Residue substitutions in a minibinder against a DUF3077 protein

The target is a DUF3077 domain-containing protein from Oxalobacteraceae.

Target sequence: MTRINTSPQLSQTAARSEHQSFSLLADELRFDASAQFMALTLDLSQGIKTCLSLIHASHLAREEDDDAYPPMLNVADTEGLTRMAMAAAGVLSERAGSHIDILNASHMKAGEQTLSN

Starting minibinder sequence: MSESDRSSSSPQELIQILIKGLSGHSQDKIKEVAREFDKEYDALVEEDDEESLLELIHRYFSKLRRILQ

This is the structural model for those sequences.
Amino acid sequence: MTRINTSPQLSQTAARSEHQSFSLLADELRFDASAQFMALTLDLSQGIKTCLSLIHASHLAREEDDDAYPPMLNVADTEGLTRMAMAAAGVLSERAGSHIDILNASHMKAGEQTLSN
Amino acid sequence: MSESDRSSSSPQELIQILIKGLSGHSQDKIKEVAREFDKEYDALVEEDDEESLLELIHRYFSKLRRILQ
Repeated sequence: MTRINTSPQLSQTAARSEHQSFSLLADELRFDASAQFMALTLDLSQGIKTCLSLIHASHLAREEDDDAYPPMLNVADTEGLTRMAMAAAGVLSERAGSHIDILNASHMKAGEQTLSN
Repeated sequence: MSESDRSSSSPQELIQILIKGLSGHSQDKIKEVAREFDKEYDALVEEDDEESLLELIHRYFSKLRRILQ
């Protein structure tokens, strides 16, 4: 049963970021680009791990010659999970690259401010 | 209630928990998730829209998480 213990204010801002998986962030960090990237990394890496764990468990079940371990997923099912993990890894890679660009730009602006002043 | 055990999660332990804990109903739901993702992903990848792809992945990871808890 879902426990309803929610603040209406959280519901009002839910559309601003995909931060439902980011409940670990302090409120003042919710719009920080680095904090958003870390929360995204946590969410995607956990999902990738889940997909790979299911695929590996299905592989182990097929390797067991034991009817107590019915096959969990067939090849088509494991391909779907594989593609899901690959897509997630791809998005994570793109976002990490974009975040590196943000950090580099911020570093260059800090240097320009010092030199220009 | 359930606390994730942060200190001792070897991959083999996690796999055994998954194997031992999954009902046939949950396994059927996981199969459905994998097949539905394939269909939506194939339709979406042609559009080259990363935000839509991220939303899709997030939705299906949430479905998996619900099934596995």

All structures and binding changes described here come from computational prediction, not from measurement.

Step 1 makes A34G+L64S in the binder. A34, in helix 2, rests against target D77, G80 and L81, while L64, in helix 3, meets target T50. Predicted affinity falls sharply, and the model cannot place the binder reliably. Both substitutions remove nonpolar surface, and glycine may also loosen the helix. The starting design remains the template, the best design so far, on which each step is made.

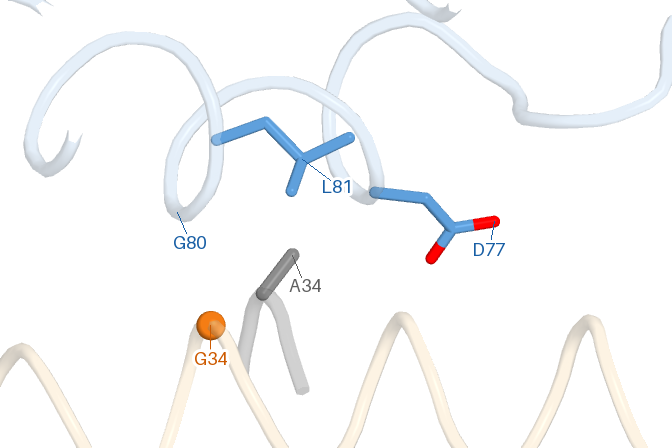
A34G beside target D77, G80 and L81, with the old side chain in gray, the new one in orange and target residues in blue. Here and below, any dashes link polar atoms that lie close in one sampled model; the discussion ignores those that don't recur across predictions.

Step 2 tests Q27E+L68Q. Q27, in helix 2, lies against target M72, and L68, in helix 3, against target L54. The variant is predicted to bind much worse and is discarded. Both new side chains only graze the target, suggesting that added charge and polarity suit these greasy surfaces poorly.

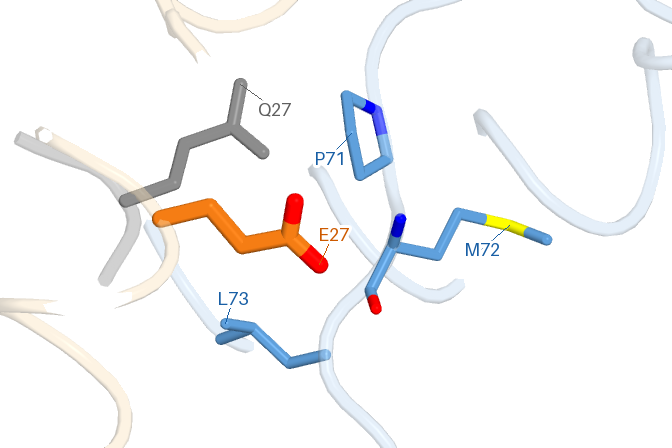
Q27E with target P71, M72 and L73.

Step 3 introduces F37I+L54I. F37, in helix 2, contacts target M84, and binder L54, in helix 3, reaches target L40, L44 and V91. Predicted affinity drops steeply, so the template stands. I37 keeps M84 and adds target G80, but I54 retains only V91. Isoleucine branches closer to the backbone than leucine, which may keep it from reaching the target's leucines.

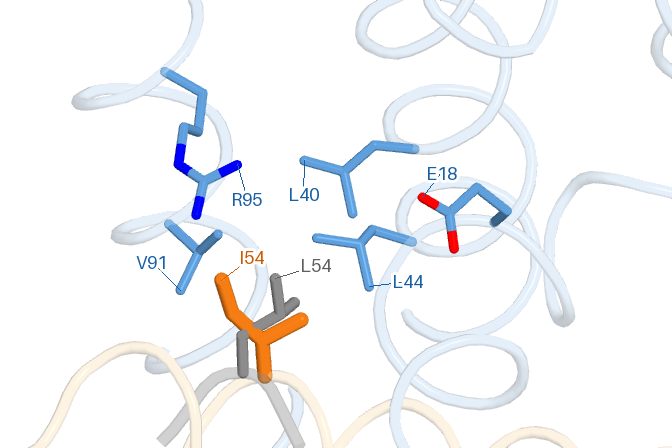
L54I near target L40, L44 and V91.

Step 4 makes I19N+H58L. I19, in helix 1, touches target A57 and Y69, while H58, in helix 3, only brushes target D43. The pair is expected to enhance affinity and becomes the template. L58 settles against target L40 and L44, whereas N19 has just a faint contact with Y69. Extending the hydrophobic face of helix 3 is a plausible explanation, although the two substitutions are not tested apart.

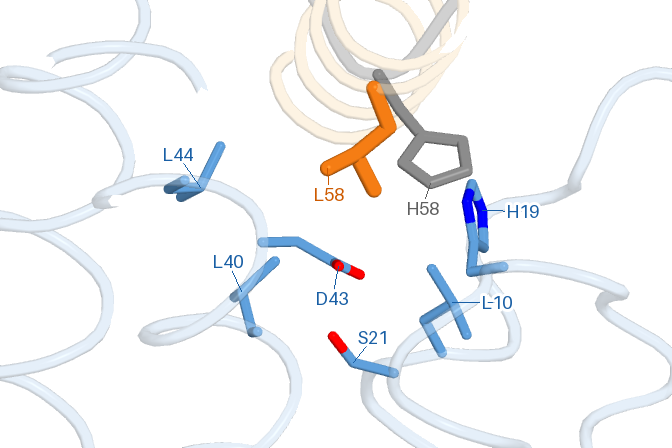
H58L among target L40, D43 and L44.

Step 5 applies E50H+E51Y to helix 3. E50 sits near the like charge of target E94, and E51 forms a salt bridge with target R95. This variant is predicted to bind worse and is dropped. H50 hardly meets E94, and Y51 finds no lasting partner. Losing the attraction to R95 may outweigh any relief from repulsion.

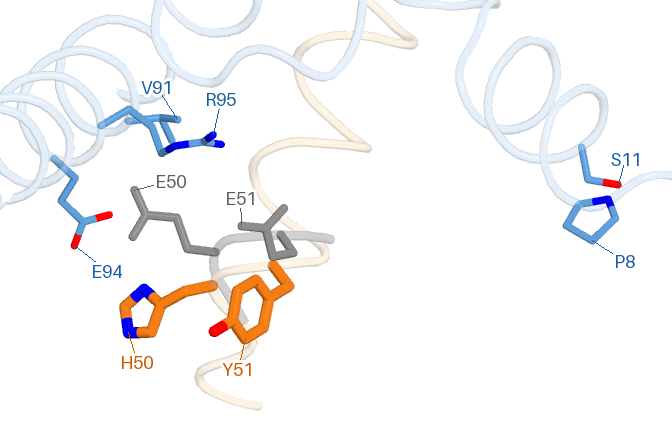
E50H+E51Y near target V91, E94 and R95.

Step 6 tests I15M+R65K. I15, in helix 1, leans on target Y69, and R65, in helix 3, lies against target Q20 and hydrogen bonds to it. Predicted affinity is essentially unchanged, and the template is retained. M15 contacts target A57 and L60 instead, while K65 preserves the hydrogen bond. Each replacement seems able to do a similar job to the original.

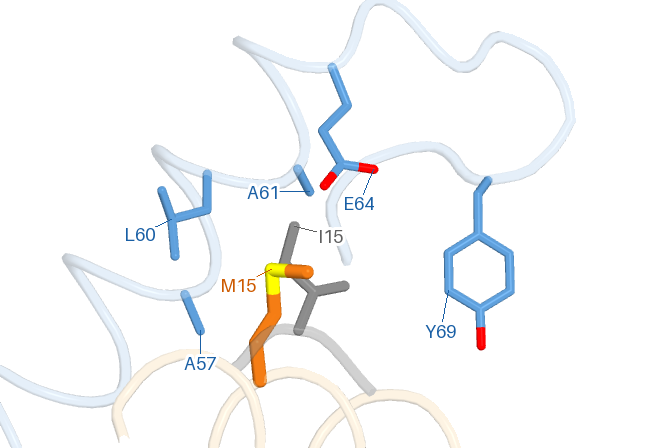
I15M with target A57, L60 and Y69.

Step 7 introduces Q16Y+K31R. Q16, in helix 1, skims target Y69, and K31, in helix 2, rests on target D77. Predicted affinity rises, and both substitutions join the template. R31 keeps D77, lies against target M72 and donates a hydrogen bond to the M72 backbone. Y16 makes no persistent contact, so the likelier contributor is arginine, whose long side chain and guanidinium group can link a target loop to the neighboring helix.

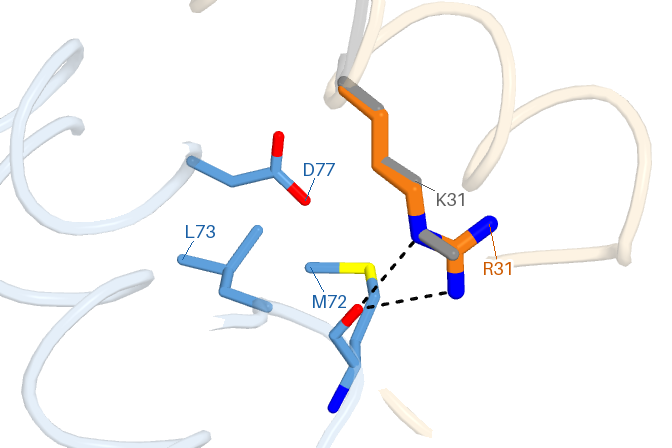
K31R beside target M72, L73 and D77.

Step 8 makes Q27A+D38Q in helix 2. Q27 touches target M72, and D38 forms a salt bridge with target R83. These substitutions are expected to reduce affinity and are not kept. A27 still meets M72 and Q38 still meets R83, but the neutral amide cannot form a salt bridge. That loss is a likely cost, along with binder A34 slipping away from target D77 and L81.

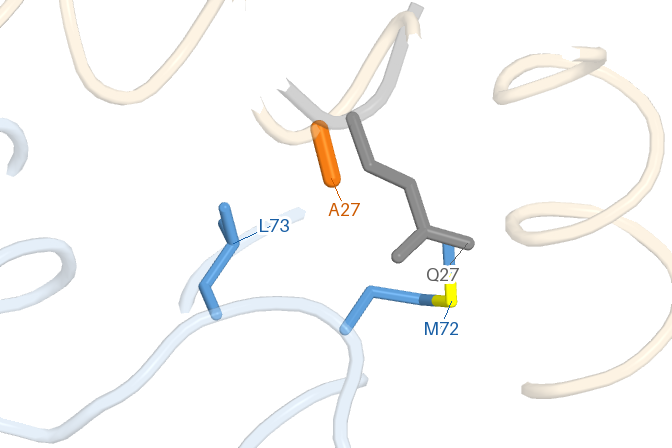
Q27A next to target M72 and L73.

Step 9 applies Y60F+R65M to helix 3. Y60 contacts target M84, and in the current template R65 lies on target F22. Predicted affinity falls, leaving the template as it is. F60 keeps M84, while M65 turns to target Q46. Losing the positive side chain at 65 could matter, as could losing the tyrosine hydroxyl, but the contacts do not settle which.

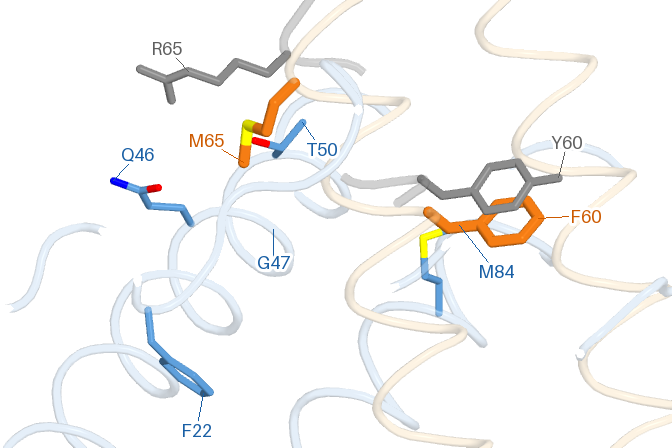
Y60F+R65M with target F22, Q46 and M84.

Step 10 tests P11L+I15A in helix 1. P11 touches target L60, and I15 now spans target A57, L60 and Y69. The variant is predicted to bind about as well as the template and is not adopted. L11 and A15 make only glancing contacts, with L60 and A57 respectively. Since so much packing can go without an evident penalty, this part of helix 1 probably contributes little.

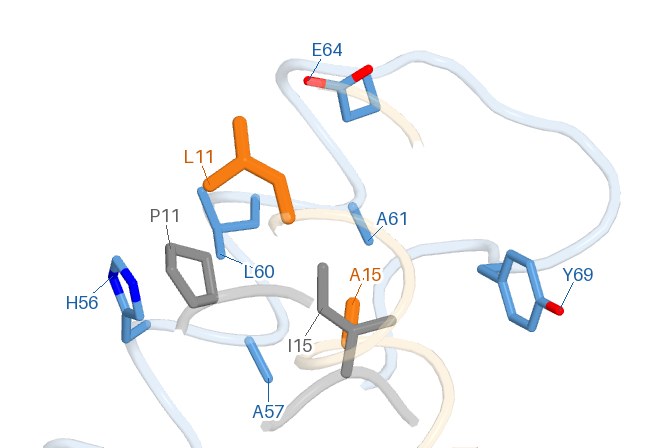
P11L+I15A near target A57, L60 and Y69.

Step 11 introduces L58V+L64E in helix 3. L58 covers target L40 and L44, and L64 contacts target T50. A large loss of affinity is predicted, and the variant is rejected. The model yields no dependable binding arrangement. Valine shortens one hydrophobic contact, and glutamate may bury a charge at the other. Step 1 also made position 64 polar and also lost its arrangement, which casts suspicion on that site without isolating it.

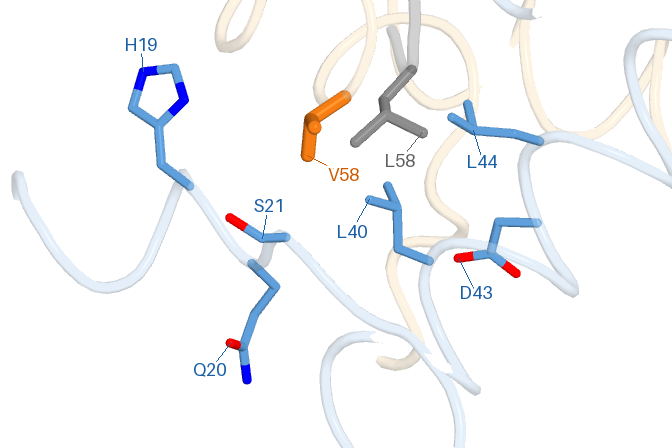
L58V near target L40, D43 and L44.

Step 12 makes N19L+L58S. N19 lies against target Y69, and L58 against target L40 and L44. Predicted affinity declines, so neither is carried forward. L19 contacts target A57, but S58 leaves the two leucines and merely brushes target H19. Binder I15 also loses target L60 and Y69. Lost hydrophobic cover at 58 may contribute, though the rearrangement around helix 1 could too.

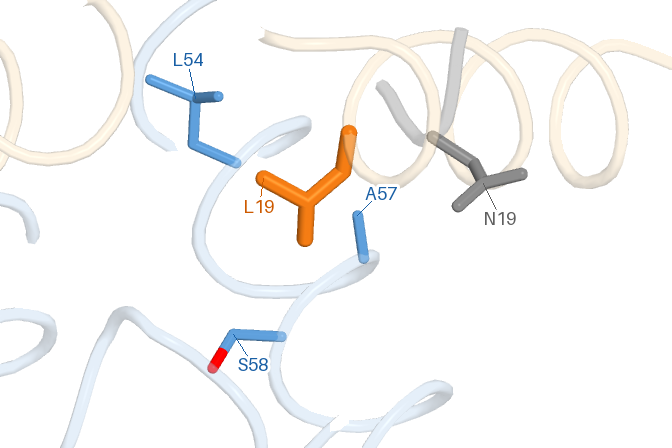
N19L with target L54, A57 and S58, the old binder overlaid on the new pose.

Step 13 tests I30M+F61M. I30, in helix 2, touches target L54 and M72. F61, in helix 3, fills a pocket lined by target L44, G47, I48, C51, M84 and A88. The pair is predicted to bind worse and is set aside. M30 keeps both partners, but M61 no longer reaches C51, and binder R31 trades its backbone hydrogen bond for a salt bridge with target D77. Flexible methionine may fill the pocket less fully than an aromatic ring.

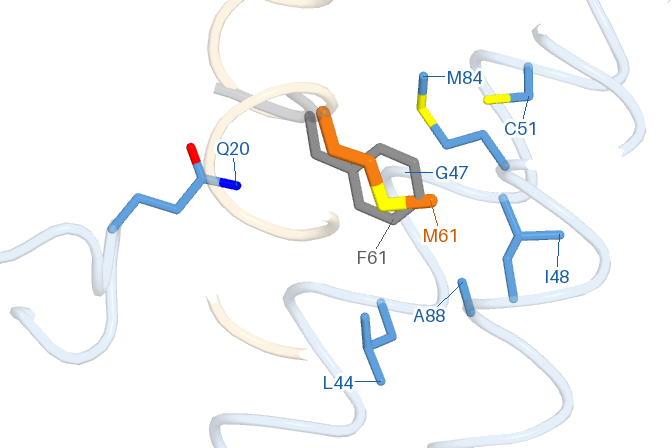
F61M among target L44, G47, I48, C51, M84 and A88.

Step 14 introduces Q27Y+I57T. Q27 rests on target M72, and I57, in helix 3, on target A87 and A88. Affinity is expected to fall, and the template stays. Y27 adds target L73 and T57 keeps both alanines, yet binder L53 loses target V91 and binder I30 loses M72. A smaller, more polar residue at 57 may support the surrounding nonpolar packing less well.

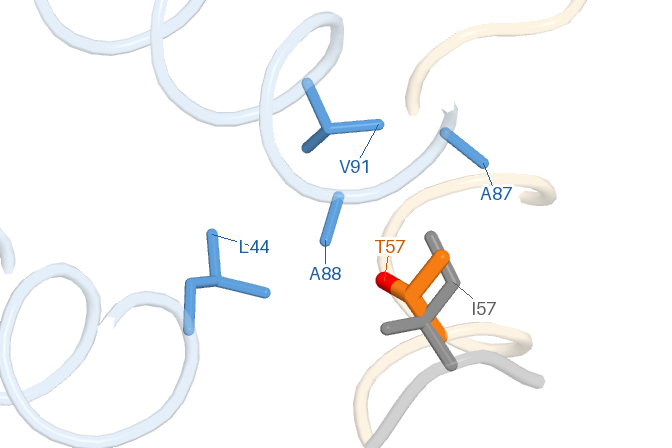
I57T with target A87, A88 and V91.

Step 15 makes F37I+I57S. F37 contacts target M84, while I57 covers target A87 and A88. The substitutions are expected to reduce affinity and are discarded. I37 meets target G80 and M84, but S57 has only faint contacts, and binder L53 again parts from target V91. This fits a need for hydrophobic bulk at 57, although F37I, also present in step 3, may share the cost.

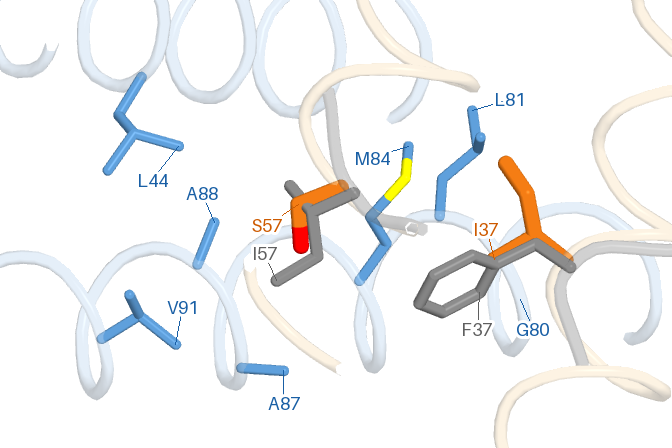
F37I+I57S near target G80, M84, A87 and A88.

Step 16 tests P11L+R65K. P11 lies on target L60, and R65 on target F22. Predicted affinity falls, and the template is unchanged. L11 moves to target H56, while K65 leaves F22 and only grazes target Q20. Each substitution appeared earlier in a pair with no predicted effect, so the outcome seems to depend on context, and these contacts do not fully explain it.

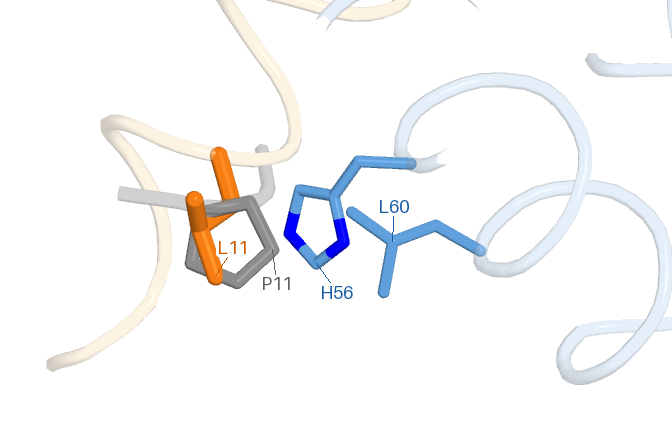
P11L beside target H56 and L60.

Step 17 introduces R35N+E50W. R35, in helix 2, forms a salt bridge with target D77, and E50 remains close to the negative charge of target E94. The variant is predicted to bind far worse and is rejected. W50 lies against target V91 and E94, but N35 has no stable contact, and binder I30 loses target L54 and M72. Binder R31 gains a salt bridge with D77, apparently without making up the loss. Removing R35 may unseat helix 2, or the bulky tryptophan may shift the whole binder.

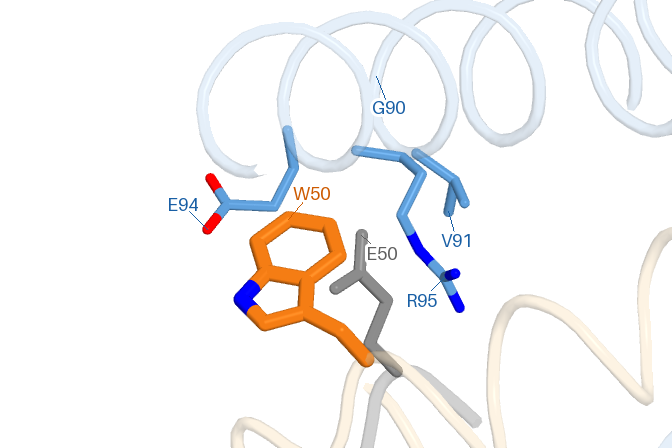
E50W with target V91, E94 and R95.

Step 18 applies L58S+S62L to helix 3. L58 contacts target L40 and L44, while S62 scarcely reaches target F22. Predicted affinity holds steady, and the template is kept. S58 now meets target H19, and L62 lies against F22. The new hydrophobic contact may offset the one removed, which would explain why L58S is tolerated here but accompanies a predicted loss in step 12.

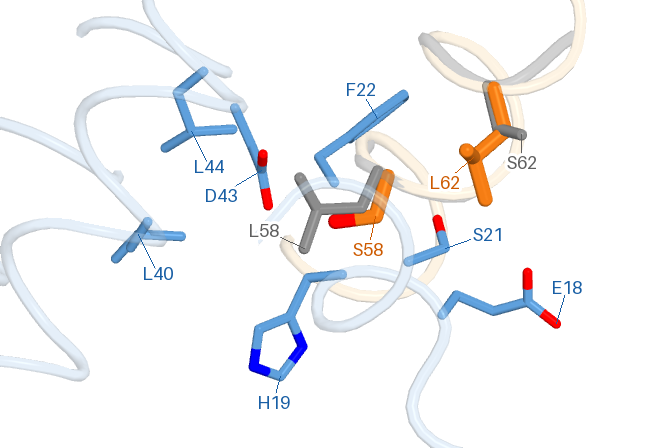
L58S+S62L near target H19, F22, L40 and L44.

Step 19 makes P11N+F61P. P11 touches target L60, and F61 occupies the pocket between target L44, G47, I48, C51, M84 and A88. Predicted affinity falls steeply, and the variant is dropped. N11 only skims target H56, and P61 retains just G47 and M84. Binder L53 and L54 also lose target V91 and L40, respectively. Proline probably both leaves the pocket underfilled and distorts helix 3.

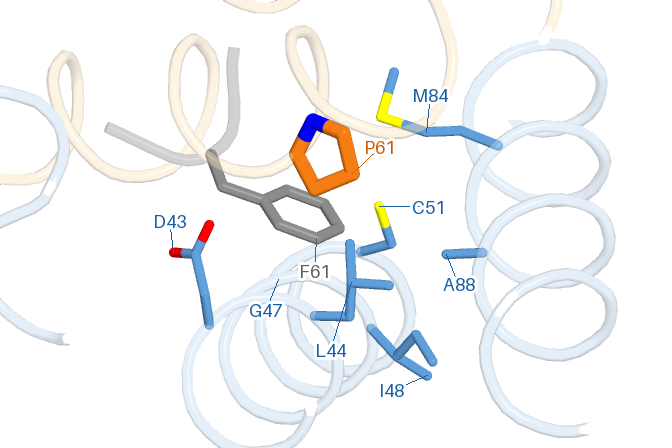
F61P among target L44, G47, I48, C51, M84 and A88.

The best design overall is the template from step 7, carrying Q16Y+I19N+K31R+H58L. It is predicted to bind better than the starting design, and its interface is modelled with confidence.

Final minibinder sequence: MSESDRSSSSPQELIYILNKGLSGHSQDKIREVAREFDKEYDALVEEDDEESLLELILRYFSKLRRILQ

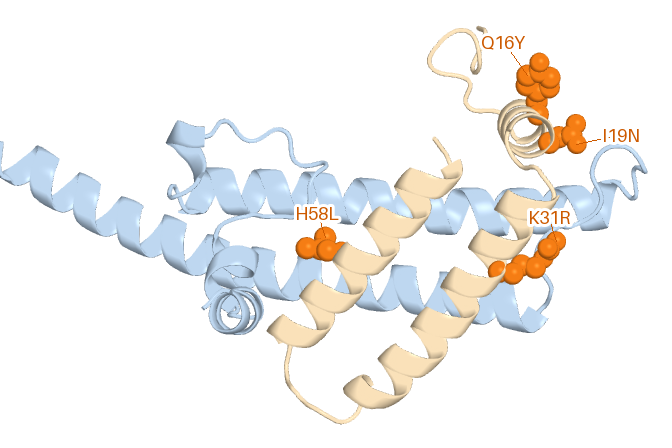
The final complex, with the target in pale blue, the binder in pale orange and the side chains that differ from the start as orange spheres.

With the caution that every substitution was tested in a pair, the predictions favor a hydrophobic face on binder helix 3. They favor phenylalanine at 61 in the pocket around target G47, C51 and M84, leucine at 54 against target L40, L44 and V91, isoleucine at 57 over target A87 and A88, and leucine at 64 against target T50. Leucine at 58 extends this face, though leucine at 62 against target F22 may stand in for it.

On binder helix 2, the predictions favor complementary charges around a nonpolar center: arginine at 31 for the target M72 backbone, arginine at 35 for target D77, and an acidic residue at 38 for target R83, with A34 and F37 between them. Helix 1 appears more forgiving, particularly at position 15.

The predictions argue against polar or charged residues at binder positions 57, 64 and 68, glycine or proline within the contacting helices, and removal of existing salt bridges. Even swaps among hydrophobic residues at 37, 54 and 61 accompany predicted losses, so this target appears to select for side-chain shape as well as hydrophobicity.